# Changing a minibinder against a YtkA-like protein, one residue at a time

The target is a YtkA-like domain-containing protein from an unclassified Bradyrhizobium. Its binding site consists mostly of loops, where methionines lie among polar and acidic side chains.

Target sequence: MRTIVCMLVAVAALTAGYPQAAHGQVRAKAAVTCVSAGQVLEYDCTIRLANARSGEPLSGLTVSVGADMPSMPGMHNVRAVKATEQAEKGAYKVRLELEMHGDWAVQIDLRGAVRDRVISMLRFEEADVTDVKPSSGRRGH

Starting binder, 79 residues: DIERLLEYVEMLYREFRKIPIRKVKGMLRRLVRRLREPPELRRAAEEFERAVAEAESEEDVERILRRILEKLREVRRRQ

Structure prediction before any mutation:
């Protein structure tokens, strides 16, 4: 005995609403991840740019990436390099060549529909790159 | 600022063997130029400038960095 009951589950929740982040004064935030490029002092970095308010990815920008050591500003010759936009929305890749390991202010200059400058503090080691976070006052033993 | 200079030179002393010597010499020239700014370092900086210009080996670079560290530590102790 056959009995087939067809389901129809129509789940179409398309919210076409947009936040009003269409102003020319959009502020950006950046998430930066870097890995060693397998050569000394060279790193492949992925920069994910988003609208600081809405969190929406920021595509189609001209992205220029430089770096400086906060400990000795202006002591290093690290030229800004253009990042290459990736298929993932808001993602940009760049190869950074640094002069030494340590803490660097990675300077991300944005041009196009968004004009902004975002600074990411990173610690570059031989194999690892990590975020530099402000030390919180703590009272341990 | 002596503490900032000392931290930088200590970092460079740890790292210089991983850096091409031509680049290290450029970094040393910039460092020594900065060292001329405080009056208490100016005479030493002039001596360091000559040593940097003549440096050809990692041993030369190490010696220069060690002398700079010793001088910066000496100056810090007087403060």
């Amino acid at each position: 005995m056959r009995t087939i009951v067809c389901m129809l589950v129509a789940v179409a929740a398309l919210t076409a609403g947009y936040p009003q982040a269409a102003h020319g004064q959009v502020r950006a935030k950046a998430a930066v991840t870097c890995v060693s490029a397998g050569q000394v002092l060279e790193y492949d970095c992925t920069i994910r740019l988003a609208n600081a308010r809405s969190g929406e990815p920021l595509s189609g920008l001209t992205v220029s990436v430089g770096a400086d050591m906060p400990s000795m500003p202006g002591m290093h010759n690290v030229r800004a390099v253009k990042a290459t936009e990736q298929a993932e929305k808001g993602a940009y890749k760049v190869r950074l060549e640094l002069e030494m390991h340590g803490d660097w202010a990675v300077q991300i200059d944005l041009r196009g529909a968004v004009r902004d400058r975002v600074i990411s503090m990173l610690r570059f080691e031989e194999a690892d790159v990590t975020d530099v976070k402000p030390s919180s006052g703590r009272r341990g033993h | 600022d002596i503490e900032r200079l000392l931290e930088y030179v200590e970092m460079l002393y740890r790292e210089f063997r991983k850096i091409p010597i031509r680049k290290v010499k450029g970094m040393l020239r910039r460092l020594v130029r900065r060292l001329r700014e405080p009056p208490e370092l100016r005479r030493a900086a002039e001596e360091f400038e000559r040593a940097v210009a003549e440096a050809e080996s990692e041993e030369d670079v190490e010696r220069i960095l060690r002398r700079i560290l010793e001088k910066l530590r000496e100056v810090r102790r007087r403060q």

The binder's first helix lies against the target's Met69, Met72, Met75, His76 and Met100. Its second helix meets Pro73, Met75, Glu99 and Met100, and the connecting loop touches Leu41. Every structure here is predicted, and every binding outcome is inferred from those predictions rather than measured. Each mutant makes one change to the parent, meaning the best design so far, and only an improvement replaces that parent.

1. The first mutant has glutamate in place of Met11, a first-helix residue that rests against the target's Met69 and Met100. Evaluated for its effect on predicted binding, the change is neutral. Glu11 keeps the Met100 contact and loses Met69, which suggests that a fully nonpolar side chain is optional here. Met11 stays.

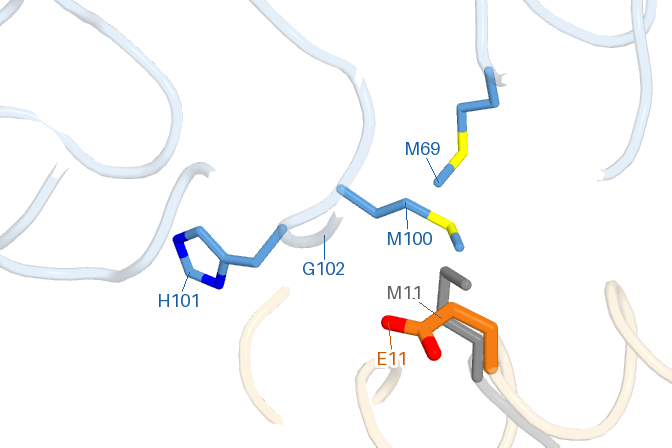
Glutamate (new side chain, orange) in place of Met11 (old, gray), with target Met69, Met100 and His101 in blue. These views use one predicted model apiece and draw its polar contacts as dashes; some don't hold up in repeat predictions, and the text doesn't count them.

2. On the second helix, tryptophan goes in place of Arg34, which touches the target's Met75 and hydrogen-bonds to its backbone at Pro73. Predicted binding goes down. The mutant has no reliable placement on the target, so a poor fit for the bulky ring is only a guess.

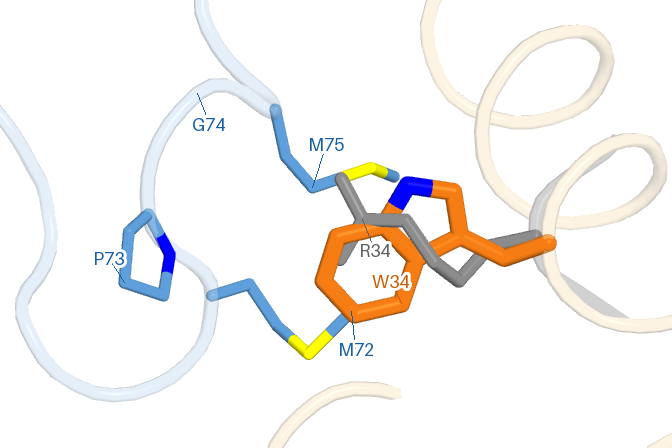
Tryptophan in place of Arg34, overlaid on the parent's pose near target Pro73 and Met75.

3. Next is arginine in place of Glu15, which leans on the target's Met100 from the first helix. In simulations of the complex, this mutant is predicted to bind less favorably than the parent. Its new contacts are uncertain, but a longer, positively charged side chain may suit this spot less well than an acid.

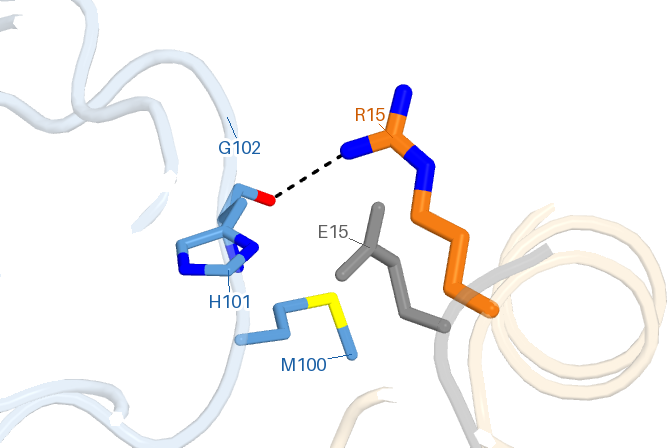
Arginine in place of Glu15, near target Met100 and His101.

4. This mutant has isoleucine in place of Val32, a second-helix residue with no lasting target contact. Calculations indicate that the change disfavors complex formation. They yield no dependable arrangement of the two proteins, and contacts do not explain the loss.

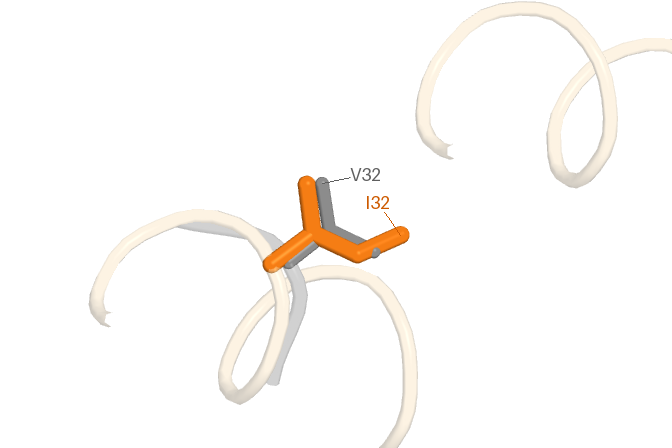
Isoleucine in place of Val32, overlaid on the parent's pose with no target residue nearby.

5. Isoleucine goes in place of Met27, which sits on the second helix against the target's Glu99 and Met100. Introducing it greatly increases predicted affinity, and this mutant becomes the parent. Ile27 touches Glu99 and His76, while the binder's Arg4 and Lys18 now reach the target's Met72 and His101, respectively. A compact, branched hydrophobic side chain may let both helices settle more snugly.

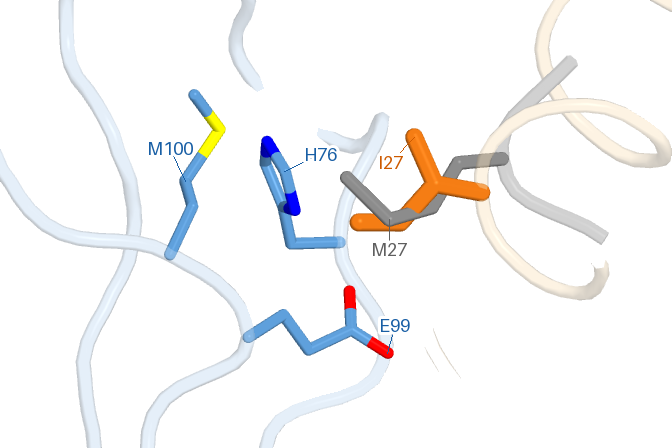
Isoleucine in place of Met27, with target His76, Glu99 and Met100.

6. On the first helix, tryptophan goes in place of Tyr8, which lies against the target's Met72, Met75 and His76 and hydrogen-bonds to that histidine. The computed verdict on binding is strongly unfavorable. Trp8 keeps those neighbors and adds Met100, but lacks the hydrogen bond. The binder's Glu15 also loses Met100, and Ile27 loses His76, so the larger ring may be displacing other parts of the interface.

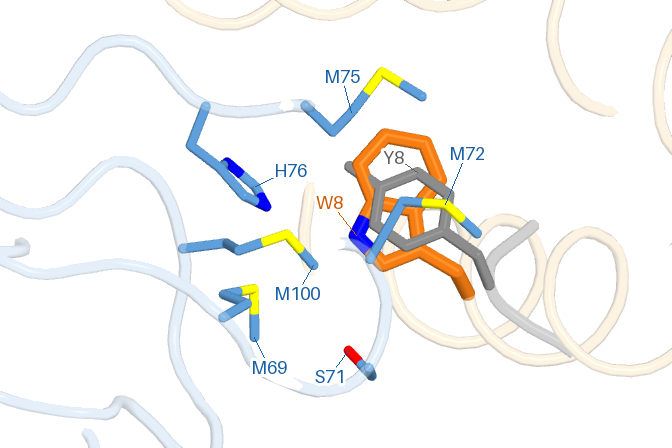
Tryptophan in place of Tyr8, among target Met72, Met75, His76 and Met100.

7. Next is tyrosine in place of Arg30, a second-helix residue that touches the target's Met75, hydrogen-bonds to its backbone and forms a salt bridge with Glu99. Predicted binding falls sharply. No trustworthy complex emerges, but a neutral ring cannot supply the salt bridge, which is a plausible cause.

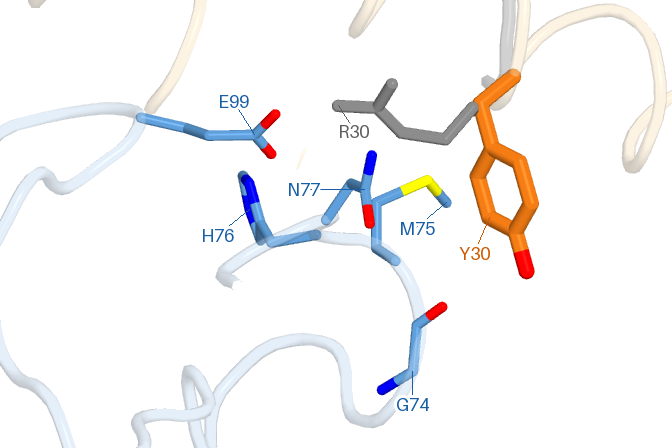
Tyrosine in place of Arg30, overlaid on the parent's pose near target Met75 and Glu99.

8. Phenylalanine in place of Tyr8 removes the hydroxyl from the ring that meets the target's Met72, Met75 and His76. In the modelled complex, this mutant binds far less favorably than the parent. Like tryptophan, Phe8 gains Met100 and loses the His76 hydrogen bond. The binder's Lys23 picks up Leu41, but Arg4, Met11 and Glu15 lose Met72, Met69 and Met100, respectively. A ring here may need that hydrogen bond to sit well.

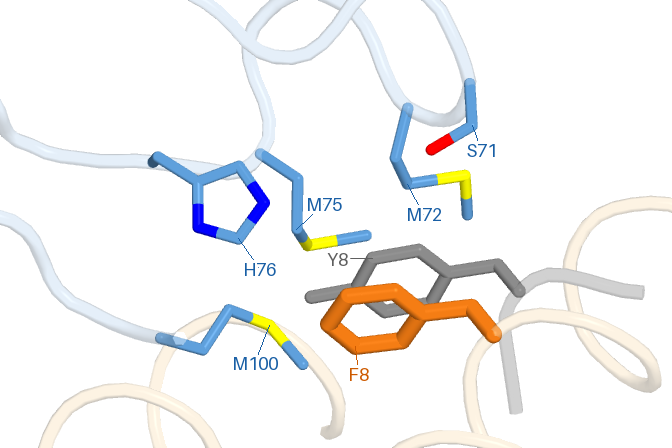
Phenylalanine in place of Tyr8, among target Met72, Met75, His76 and Met100.

9. This mutant has glutamine in place of Ile27, which contacts the target's His76 and Glu99. Calculations indicate that the change strongly disfavors complex formation. Gln27 hydrogen-bonds to the Glu99 backbone but leaves His76. Despite some new contacts elsewhere, the binder's Tyr8 loses its hydrogen bond, and Glu15 and Lys18 part from the target's Met100 and His101. A polar bond seems a poor trade for isoleucine's fit.

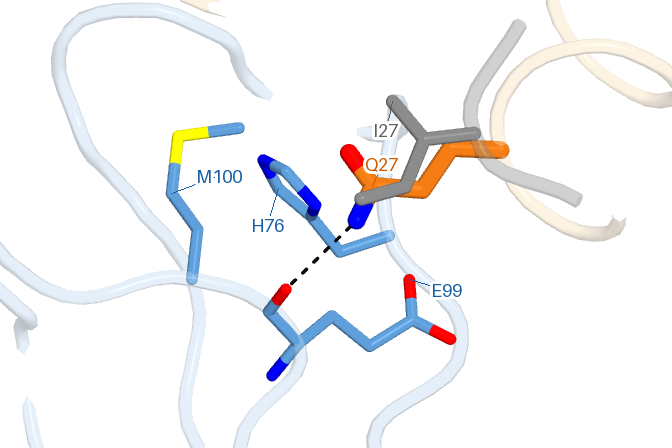
Glutamine in place of Ile27, with target His76, Glu99 and Met100.

10. Alanine goes in place of Arg30, the binder's link to the target's Met75 and Glu99. Introducing it greatly decreases predicted affinity. Ala30 only grazes Met75, the hydrogen bond and salt bridge are gone, and the binder's Met11, Glu15 and Lys18 lose contacts too. Arginine probably helps position the whole binder.

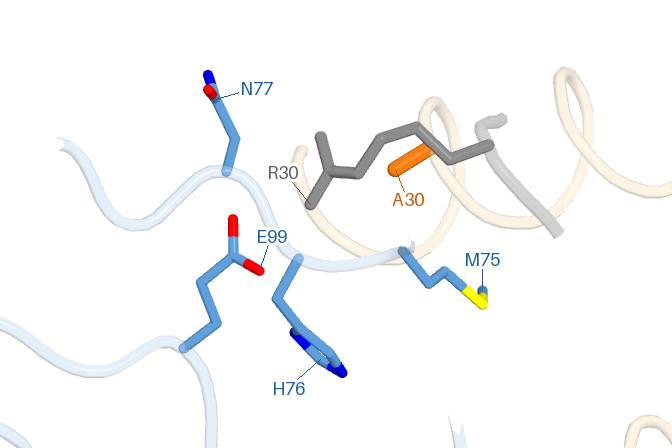
Alanine in place of Arg30, near target Met75 and Glu99.

11. Early in the first helix, glutamine goes in place of Arg4, which touches the target's Met72. The call on predicted binding is neutral, so Arg4 stays. Gln4 keeps that contact and adds a hydrogen bond to the target's Ser71 backbone, perhaps merely replacing one to water.

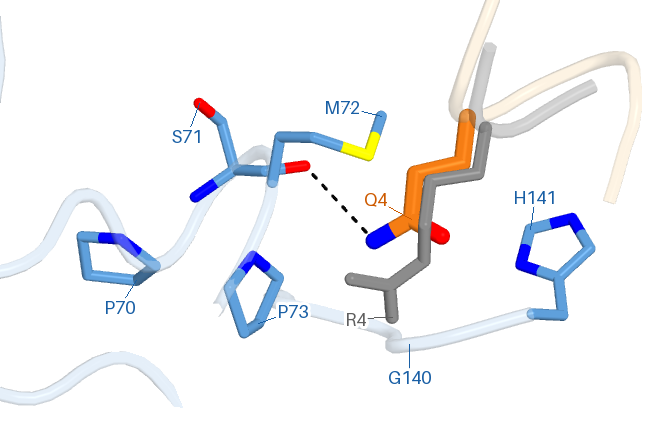
Glutamine in place of Arg4, near target Ser71, Met72 and Pro73.

12. Next is methionine in place of Tyr8, the ring that touches the target's Met72 and Met75 and hydrogen-bonds to His76. Predicted binding goes up, and Met8 joins Ile27 in the parent. Met8 touches only Met72, while the binder's Met11 shifts from Met69 to Ser71 and Met72, and Lys23 reaches Leu41. Arg4 and Lys18 give up their contacts with Met72 and His101. A flexible chain may allow a fit that rigid rings prevent, making the hydrogen bond unnecessary.

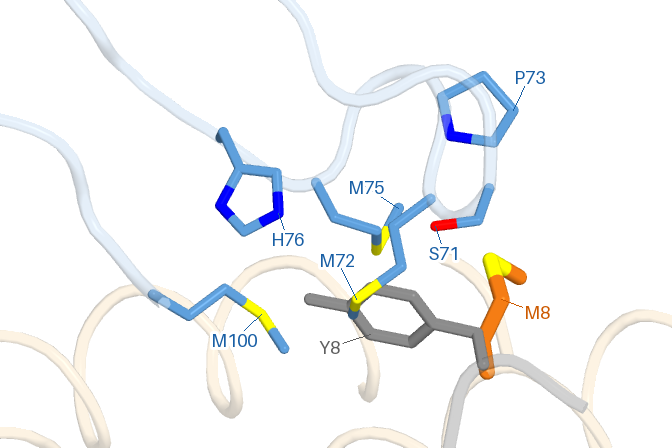
Methionine in place of Tyr8, among target Ser71, Met72, Met75 and His76.

13. This mutant has valine in place of Met8, whose partner is the target's Met72. From the simulations, it is expected to bind far less favorably than the parent. Val8 still touches Met72, so contacts alone do not account for the drop. Valine's shorter reach or weaker tendency to form helices may matter.

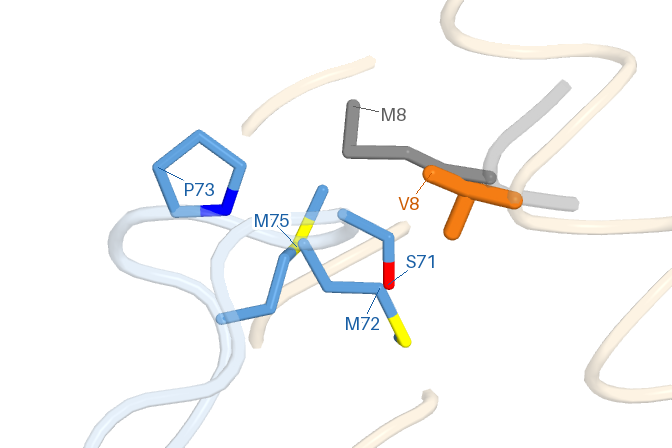
Valine in place of Met8, near target Met72 and Met75.

14. In the binder's connecting loop, leucine goes in place of Pro20, which rests on the target's Val40. Calculations indicate that this strongly disfavors complex formation. The mutant cannot be placed with confidence. Proline restricts the backbone, so it may hold the loop in a shape that suits the target.

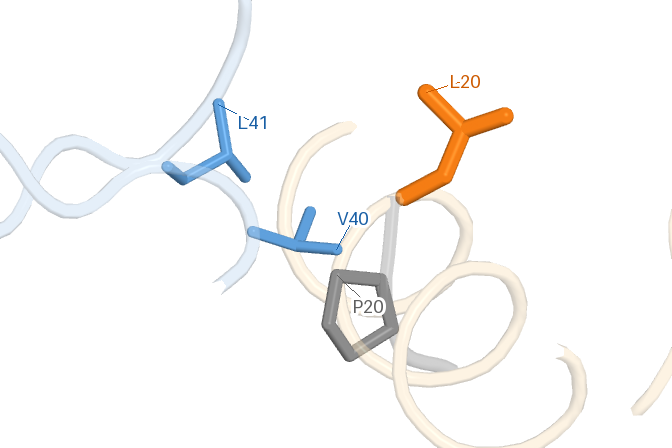
Leucine in place of Pro20, overlaid on the parent's pose near target Val40 and Leu41.

15. Serine goes in place of Phe16, a first-helix residue with no consistent target contact. Introducing it increases predicted affinity, and the parent now carries Ser16 as well. Serine makes no steady contact either, but neighboring Glu15 now lies against the target's His101 and hydrogen-bonds to its backbone and side chain. The benefit looks indirect, perhaps because removing the ring lets the helix adjust.

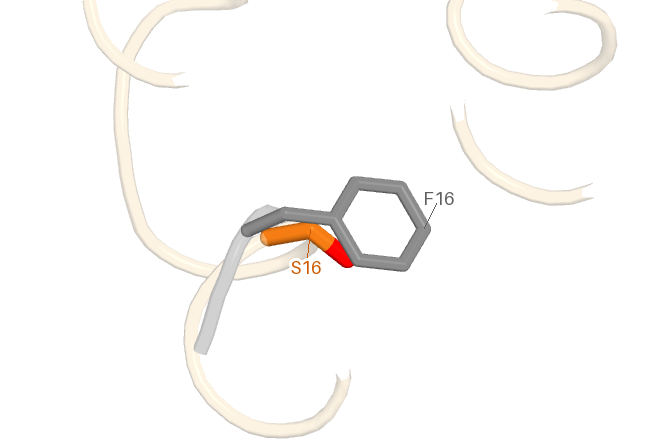
Serine in place of Phe16, with no target residue close enough to show.

16. Next is asparagine in place of Arg34, which meets the target's Met75 and bonds to the Pro73 backbone. The computed verdict on binding is neutral, and Arg34 stays. Asn34 keeps Met75 without the hydrogen bond. That bond therefore seems dispensable, and tryptophan's earlier trouble more likely reflects size or shape.

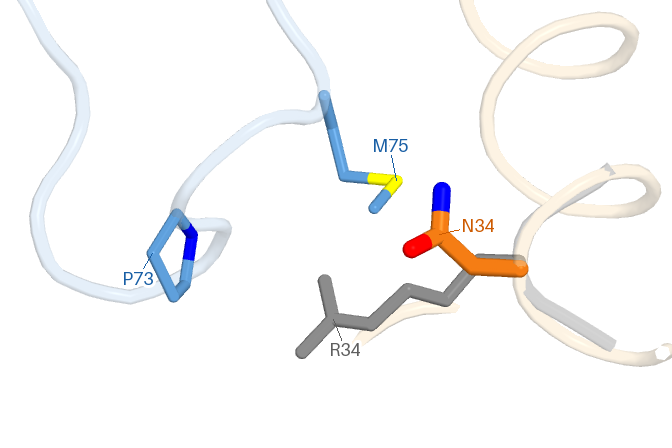
Asparagine in place of Arg34, with target Pro73 and Met75.

17. This mutant has valine in place of Arg30, which now touches the target's His76 as well as engaging Met75 and Glu99. Predicted binding goes down. Val30 retains only the packing against Met75. As with tyrosine and alanine, the likely shortfall is arginine's combination of reach, charge and hydrogen bonding.

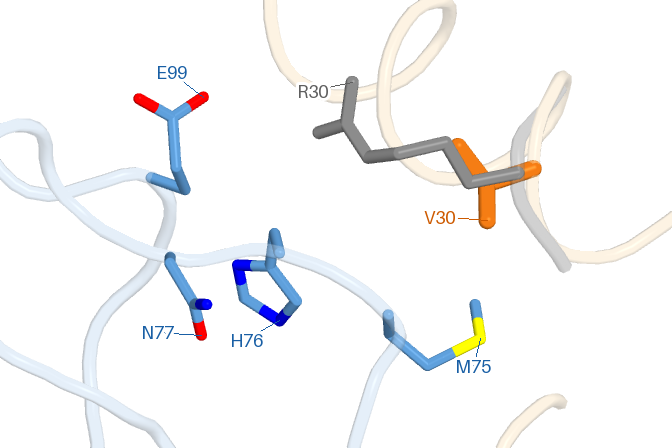
Valine in place of Arg30, near target Met75, His76 and Glu99.

18. Aspartate goes in place of Glu15, which touches the target's Met100 and His101 and hydrogen-bonds to the latter. In the modelled complex, this mutant binds about as favorably as the parent, which keeps Glu15. Asp15 preserves these interactions, and the binder's Lys18 gains the target's Glu126. Either acid apparently has enough reach.

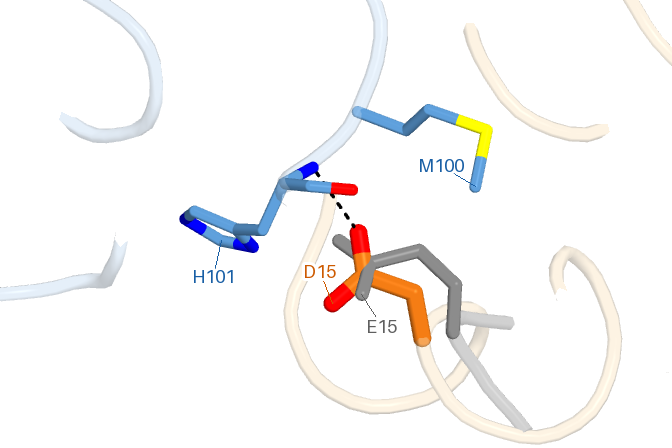
Aspartate in place of Glu15, with target Met100 and His101.

19. Histidine goes in place of Glu15, the same partner of the target's Met100 and His101. Calculations indicate that the change strongly disfavors complex formation. The modelled complex is too uncertain to read contacts from, but alongside arginine and aspartate, the result suggests a preference for a carboxylate that can accept hydrogen bonds.

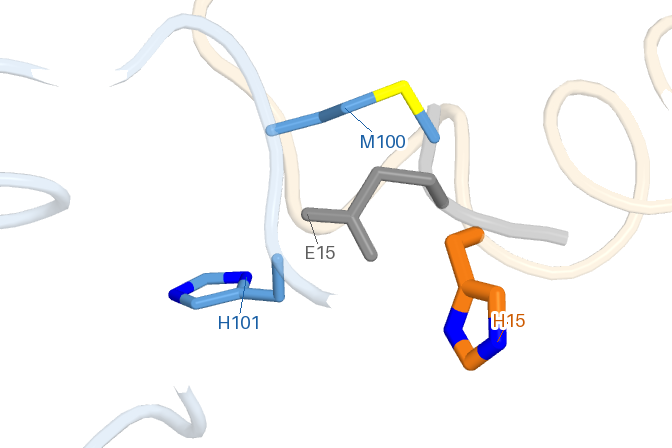
Histidine in place of Glu15, overlaid on the parent's pose near target Met100 and His101.

The best design overall is mutant 15, with methionine in place of Tyr8, serine in place of Phe16 and isoleucine in place of Met27. Its interface is confidently modelled, and it is predicted to bind far better than the starting binder.

Final sequence: DIERLLEMVEMLYRESRKIPIRKVKGILRRLVRRLREPPELRRAAEEFERAVAEAESEEDVERILRRILEKLREVRRRQ

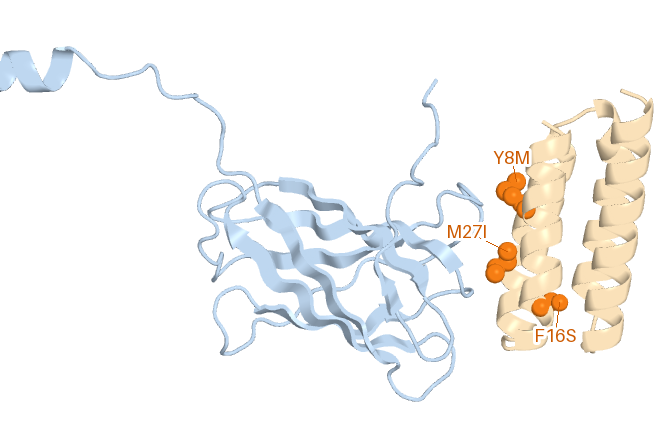
The final complex, with the target pale blue, the binder pale orange and the changed side chains as orange spheres.

The predictions favor a binder that covers the target's methionines with well-fitting hydrophobic side chains and adds precisely placed polar anchors. Position 8 does best with flexible methionine against the target's Met72, and position 27 with compact isoleucine against His76, Glu99 and Met100. The anchors are arginine at 30, linking the target's Met75 backbone to Glu99, and an acid at 15 for His101, apparently helped by serine at 16. Around them, the binder's Leu31 covers Met75, Ile19 and Lys23 meet Leu41, and Lys23 forms a salt bridge with Glu97, though no mutant tests these residues.

Positions 4, 11 and 34 tolerate the polar replacements tried. The predictions argue against tryptophan, phenylalanine or valine at 8, arginine or histidine at 15, glutamine at 27, tryptophan at 34 and giving up Arg30. They also favor keeping Pro20 over leucine and Val32 over isoleucine, even though Val32 makes no steady contact with the target.